A binder for this site on CopC, a copper resistance protein from Pseudomonas, faces a mixed chemical problem. The target's strands expose greasy leucine and isoleucine side chains close to acidic and basic ones, and covering the first kind risks stripping water from the second. The starting design is a 64-residue minibinder that meets this surface with two helices.

Target sequence: MAIVGLMIGLMIGRLTTPEPLELQQVEPAADGLVVWFNDEPKLHGEHIDGTVALLFDAQGKAANGQLKVNGKDVNWRIRKTDAGLLLNLVAARPLRGEWSGAEVDGRWRLEIHLQEQ

Starting binder: SNENRRRLKYIPGLLQVVRQLIREFRRARRRGASREEIEDIESQIRIALRFAIKLLTEVIRSLA

Backbone model:
Amino acid sequence: MAIVGLMIGLMIGRLTTPEPLELQQVEPAADGLVVWFNDEPKLHGEHIDGTVALLFDAQGKAANGQLKVNGKDVNWRIRKTDAGLLLNLVAARPLRGEWSGAEVDGRWRLEIHLQEQ
Amino acid sequence: SNENRRRLKYIPGLLQVVRQLIREFRRARRRGASREEIEDIESQIRIALRFAIKLLTEVIRSLA
């Protein structure tokens, strides 16, 4: 009885343990980026020296890439930190960004819209 | 508050990014990297530091 109870307890613990909050995907968009998470992360975004910087309370892999805004390159970079992820968006000219998220098909879709200042 | 706790949590992570970038800067200089690459690394350091300062400033202001 004790062994079966322990096995059932371990199974219930696995089924009820939340998955870690993870960055799943980064997609370029016409005027910015779309970032996918398995659930809504806490975030803190700022405009710093003409760049857009966002901190996410989430786990994920480092990544980078490019996208176009008004035909001009914008570089994006994600770095891991002990507490989450840092996303930077940088171009030759100063940027401003606006971001908003919504649940889509059981995932969190964050839109980041960029414009030149 | 919970928001201030989160802000203070992020600061060590940003400083970790700065330390990593300083190592990248040193490596790039040793291999003779272009001025553009060096300036990019320096810019990333500045962004991380200013982000950390901004978070700390927000915490201090919330205590007033």

All structures and binding effects here come from computation, not experiment. Each trial makes two mutations in the current lead, meaning the best binder so far.

## Trial 1: Positions 14 and 47

Binder L14 rests on target L55 and L86, and binder I47 on target I48 and T51. What follows from L to F at position 14 and I to P at position 47?

Prediction: The pair is predicted to destabilize the complex greatly, and no reliable pose emerges. Proline probably disrupts the second helix, though the larger phenylalanine may also fit poorly.

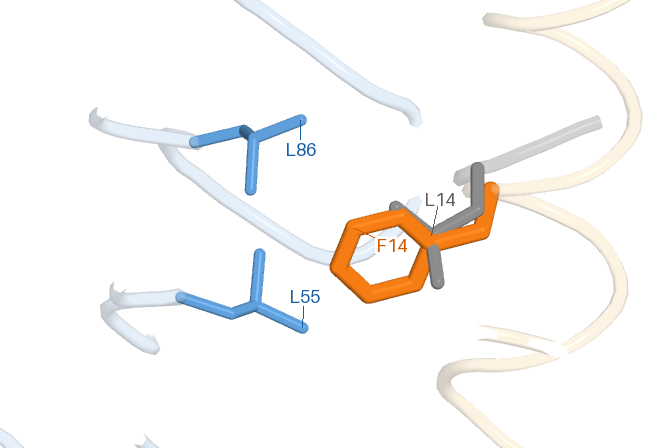
L to F at position 14 beside target L55 and L86, with the old side chain gray, the new one orange and target residues blue. Each close-up shows one of several predicted models, with close polar atoms joined by dashes; the text goes by what most predictions agree on, which may be fewer bonds.

## Trial 2: Positions 24 and 50

Binder E24 forms a salt bridge with target R79, while binder R50 bridges to target D49 and lies against I48. How do E to W at position 24 and R to M at position 50 fare?

Prediction: Predicted binding is sharply reduced. Tryptophan only grazes target R79, methionine keeps the packing without the charge, and binder Q16 loses its hydrogen bond to the target D82 backbone. Losing both salt bridges is the likely cost.

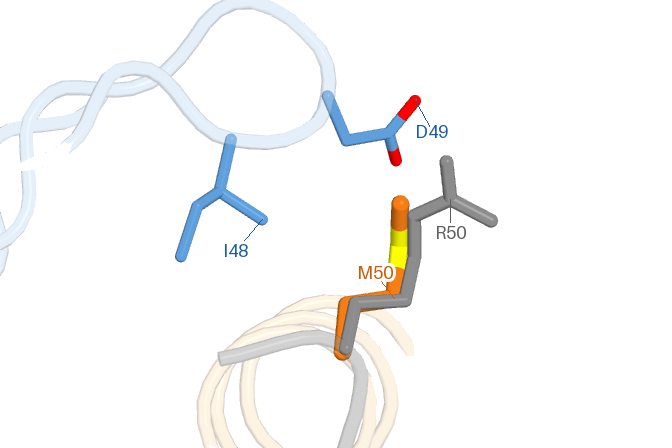
R to M at position 50, with target I48 and D49.

## Trial 3: Positions 24 and 47

What if E to I at position 24 replaces the partner of target R79, while I to V at position 47 shortens the side chain on target I48 and T51?

Prediction: These mutations are predicted to destabilize the complex. Binder I24 finds no lasting contact, V47 barely reaches the target, and the Q16 hydrogen bond is lost. Valine may be too short here.

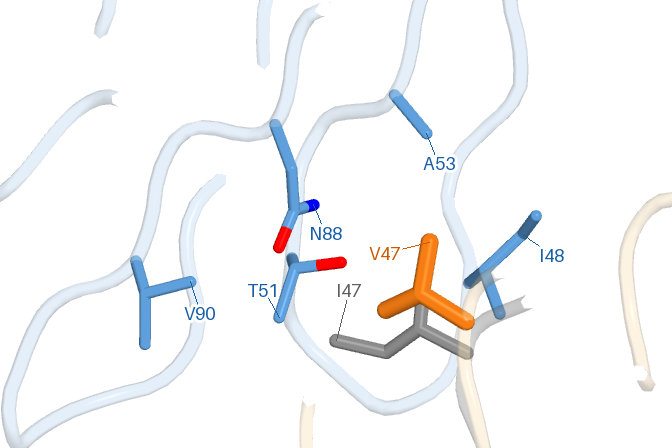
I to V at position 47, among target I48, T51, A53 and N88.

## Trial 4: Positions 24 and 40

Binder E24 and D40 pair with target R79 and R77, respectively. What comes of E to L at position 24 with D to T at position 40?

Prediction: Predicted binding is greatly reduced, and the binder cannot be placed with confidence. Neutral side chains presumably leave the two arginines without countercharges.

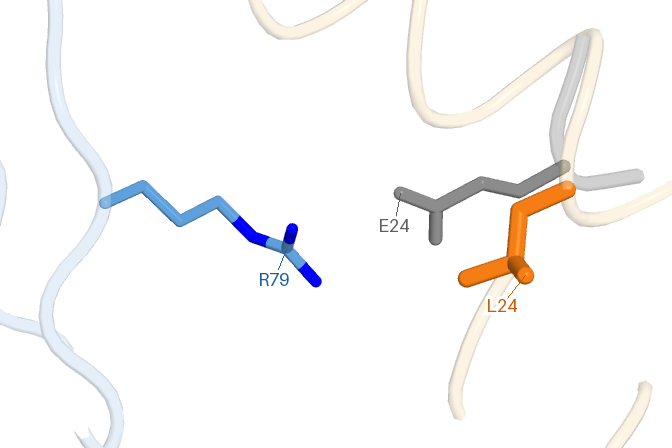
E to L at position 24, with target R79.

## Trial 5: Positions 24 and 46

Binder R46 forms a salt bridge with target D49, as binder E24 does with target R79. What happens with E to M at position 24 and R to M at position 46?

Prediction: The result is reduced predicted binding. Neither methionine settles against the target, and binder Q16 again loses its hydrogen bond. Charge, more than length, seems to engage these positions.

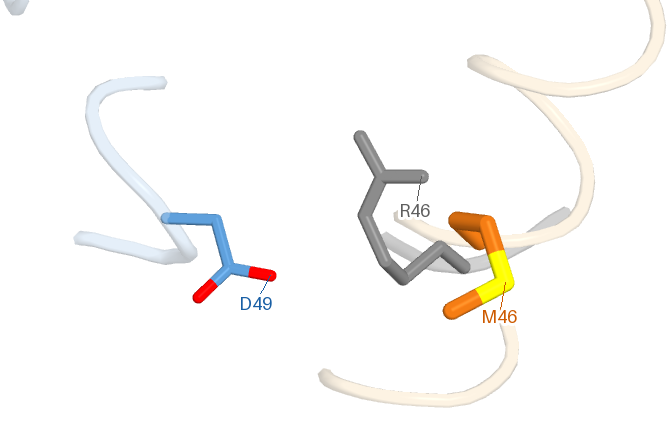
R to M at position 46, with target D49.

## Trial 6: Positions 13 and 55

Binder G13 skims target T81 and D82, and binder L55 leans on target H44. What is the effect of G to L at position 13 and L to H at position 55?

Prediction: Together they are predicted to destabilize the complex severely. With no dependable pose, contacts cannot explain why, although leucine might crowd the target near D82.

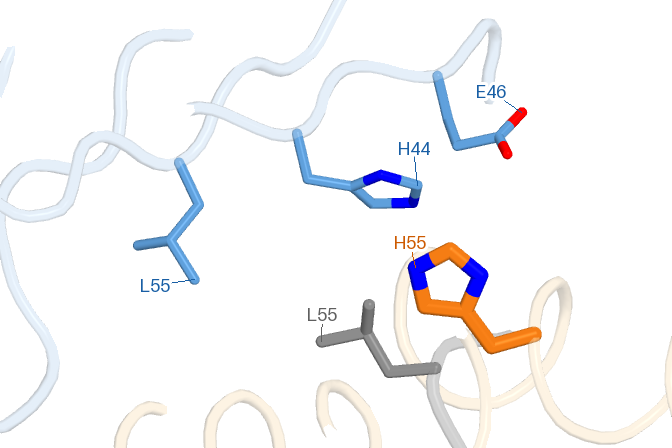
L to H at binder position 55, with target H44, E46 and L55.

## Trial 7: Positions 10 and 13

Binder Y10 sits on target L55, while binder G13 hardly meets target T81 and D82. How about Y to F at position 10 and G to A at position 13?

Prediction: Predicted binding is improved, and this design becomes the current lead. Phenylalanine contacts target H44, F56 and D57 as well as L55, and alanine reaches target T81. Dropping the hydroxyl may let the ring settle closer, and alanine favors a helix more than glycine does, but their contributions cannot be separated.

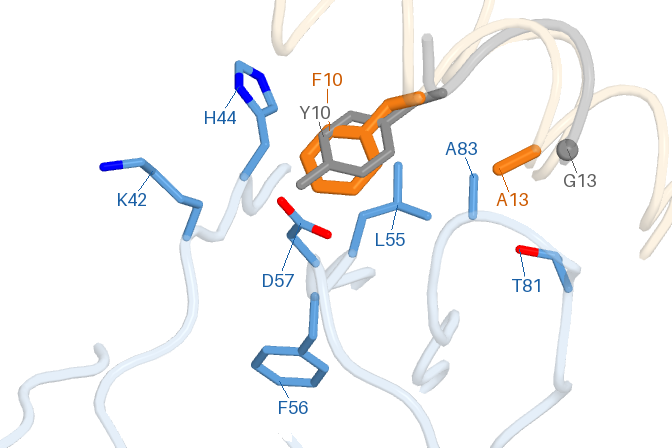
Y to F at position 10 and G to A at position 13, with target H44, L55, F56, D57 and T81.

## Trial 8: Positions 24 and 51

Binder F51 covers target H44, E46, I48, A53, L55 and L86, and binder E24 still pairs with target R79. What do E to K at position 24 and F to V at position 51 do?

Prediction: They are predicted to destabilize the complex strongly, leaving no trustworthy pose. Lysine probably repels target R79, and valine is likely too small to span the ring's patch.

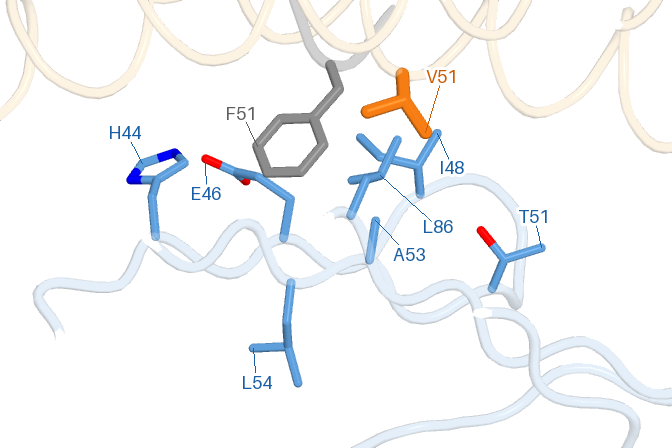
F to V at position 51, with target H44, E46, I48, A53 and L86.

## Trial 9: Positions 47 and 50

Binder I47 touches target I48 and T51, while binder R50 touches target I48 and pairs with D49. Where do I to R at position 47 and R to N at position 50 take the design?

Prediction: Predicted binding is much reduced. The binder shifts, with the new arginine on target V90 and the asparagine hydrogen-bonded to target D49. Binder R7 gains a salt bridge to target E46, but binder K9 loses its own to target D57. A long, charged side chain may not fit where isoleucine sits.

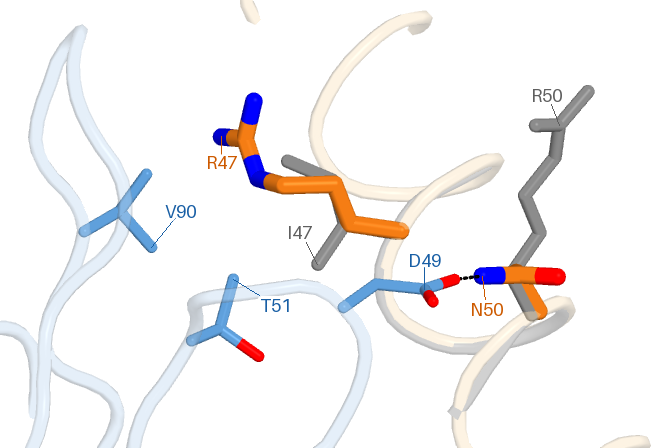
I to R at position 47 and R to N at position 50 near target D49, T51 and V90, with the old binder overlaid on the new pose.

## Trial 10: Positions 6 and 51

Binder R6 lies against target K42, and binder F51 covers the patch around target A53. What results from R to D at position 6 and F to R at position 51?

Prediction: A large reduction in binding is predicted. In a shifted pose, aspartate meets target H44, arginine hydrogen-bonds to target T51 and N88, and the binder's K9 salt bridge disappears. Arginine is plausibly a poor substitute on this largely nonpolar patch.

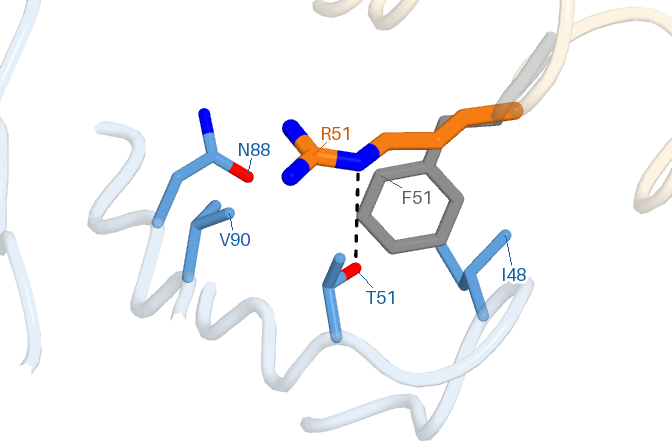
F to R at position 51 near target I48, T51 and N88, with the old binder overlaid on the new pose.

## Trial 11: Positions 51 and 58

Binder E58 sits near the like charge of target E46, which binder F51 also touches. How does the complex respond to F to A at position 51 and E to Q at position 58?

Prediction: Predicted binding is reduced. Alanine retains only target I48, and glutamine brushes target E46. Binder F10 picks up target A53, L54 and L86, while binder K9 loses its salt bridge. Any relief from repulsion apparently fails to repay the missing ring.

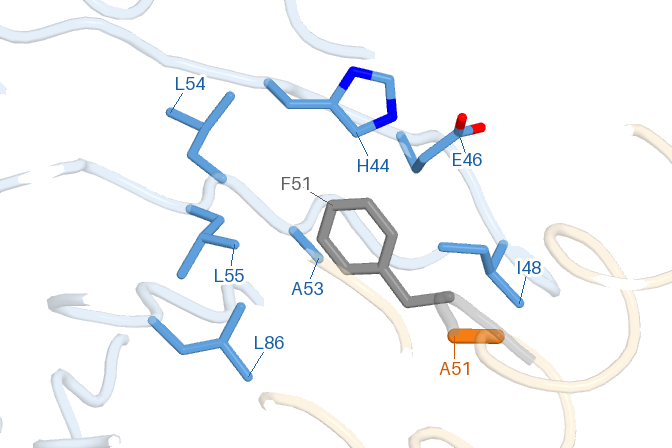
F to A at position 51, with target H44, I48, A53, L55 and L86.

## Trial 12: Positions 10 and 14

Binder F10 contacts target H44, L55, F56 and D57, and binder L14 contacts target L55 and L86. What about F to K at position 10 with L to E at position 14?

Prediction: This pair is predicted to destabilize the complex greatly, and no clear binding arrangement remains. Burying charges against leucines is the probable penalty.

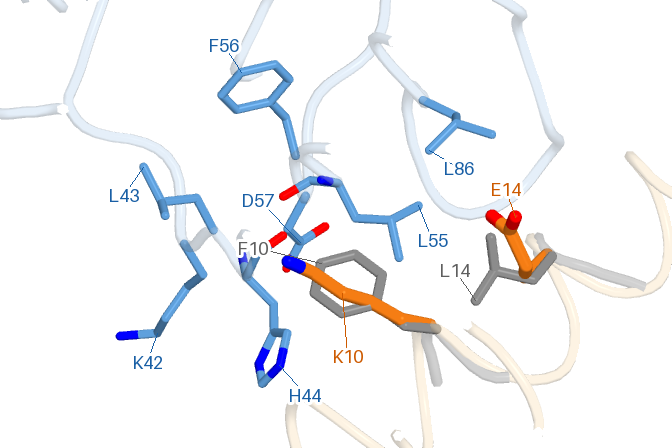
F to K at position 10 and L to E at position 14, overlaid on the earlier pose, with target H44, L55, F56, D57 and L86.

## Trial 13: Positions 44 and 54

Binder Q44 lies on target R77 and hydrogen-bonds to R79, while binder K54 pairs with target E46. What follows from Q to Y at position 44 and K to Q at position 54?

Prediction: Predicted binding is steeply reduced. Tyrosine touches target R77, R79 and L86 and hydrogen-bonds to the R77 backbone, and glutamine rests on target E46 and I48. The salt bridges of binder K54 and K9 vanish, which may outweigh the added packing.

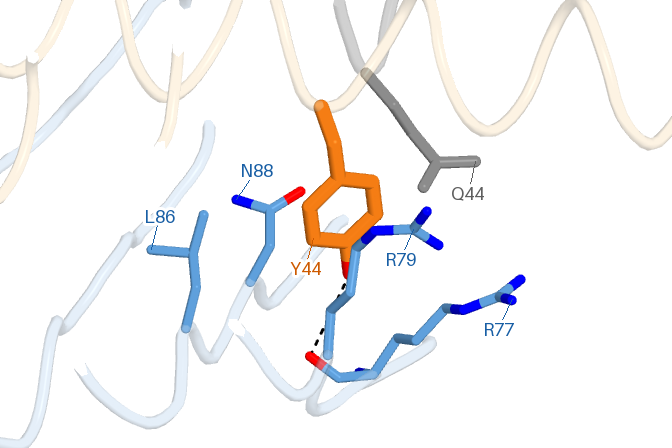
Q to Y at position 44, with target R77, R79, L86 and N88.

## Trial 14: Positions 10 and 20

Binder F10 spans target H44, L55, F56 and D57, and binder Q20 hydrogen-bonds to the target K80 backbone. How do F to V at position 10 and Q to D at position 20 fare?

Prediction: The mutations are predicted to destabilize the complex substantially. Valine keeps only target L55, aspartate makes no persistent contact, and binder K9 loses its salt bridge. Both replacements may lack the necessary reach.

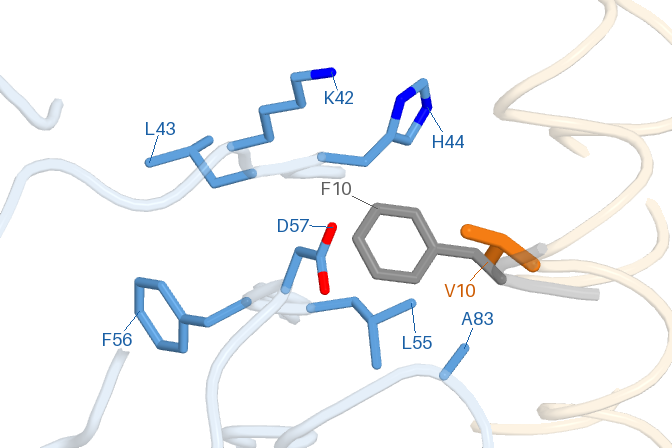
F to V at position 10, with target H44, L55, F56 and D57.

## Trial 15: Positions 6 and 17

Binder R6 touches target K42, and binder V17 touches target L86. What happens with R to E at position 6 and V to T at position 17?

Prediction: The pair is predicted to stabilize the complex, and both mutations join the current lead. Glutamate forms a salt bridge with target K42, despite lying near the acidic D57, and threonine rests on target R79. Binder I47 gains target N88, while binder L14 loses target L86. The new charge pair is a plausible cause, though neither mutation is tested alone.

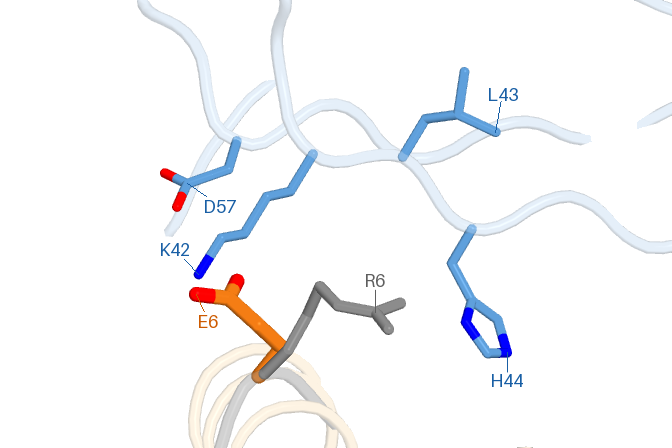
R to E at position 6, with target K42, L43, H44 and D57.

## Trial 16: Positions 17 and 48

Binder T17 rests on target R79, and binder A48 has no regular target contact. What comes of T to V at position 17 and A to L at position 48?

Prediction: Predicted binding is reduced. Valine touches target R79 and L86, and leucine only grazes target N88. The binder shifts, parting its E6 from target K42 and its K9 from target D57. Added bulk at position 48 may drive the move, but the contacts do not settle this.

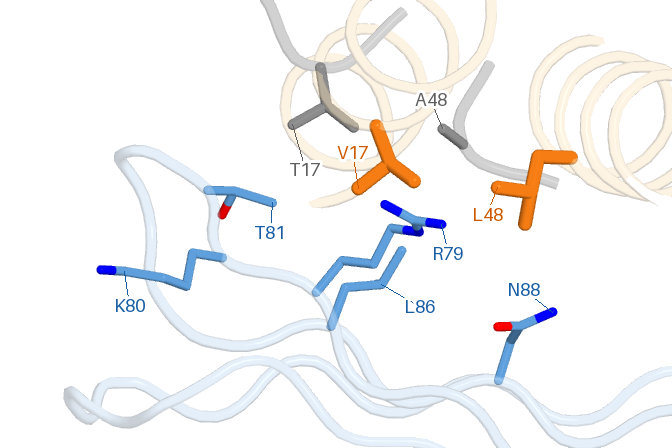
T to V at position 17 and A to L at position 48, with target R79, L86 and N88.

## What the target favors

The best design comes from trial 15, with predicted binding greatly improved over the start. It carries R to E at position 6, Y to F at position 10, G to A at position 13 and V to T at position 17.

Final binder: SNENRERLKFIPALLQTVRQLIREFRRARRRGASREEIEDIESQIRIALRFAIKLLTEVIRSLA

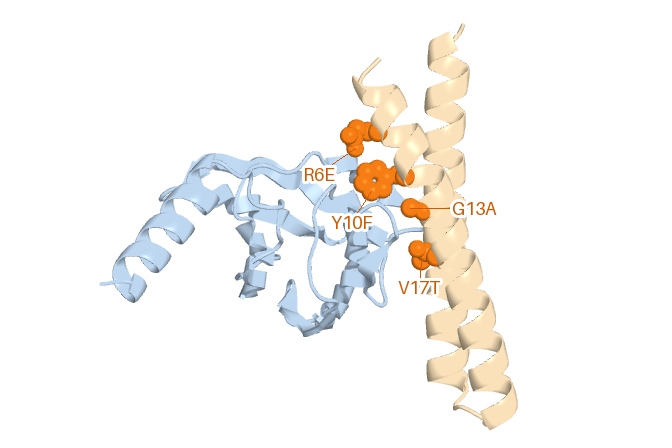
The final complex, with the target pale blue, the binder pale orange and side chains that differ from the start as orange spheres.

Because mutations come in pairs, each position's preference is an inference. The predictions favor a nonpolar center on the binder: phenylalanines at 10 and 51 and leucine at 14 around target L55, with isoleucine at 47 against target T51 and N88. A small alanine at 13 suits the target's D82 and A83 loop, and threonine is accommodated at 17.

Around that center, they favor complementary charges. Binder E6, E24 and D40 face target K42, R79 and R77, respectively. Binder K9 meets target D57, binder R46 and R50 share target D49, and binder K54 meets target E46. The predictions argue against trading these salt bridges for neutral packing, shrinking either phenylalanine, putting proline in a helix, or placing a charge in the nonpolar center.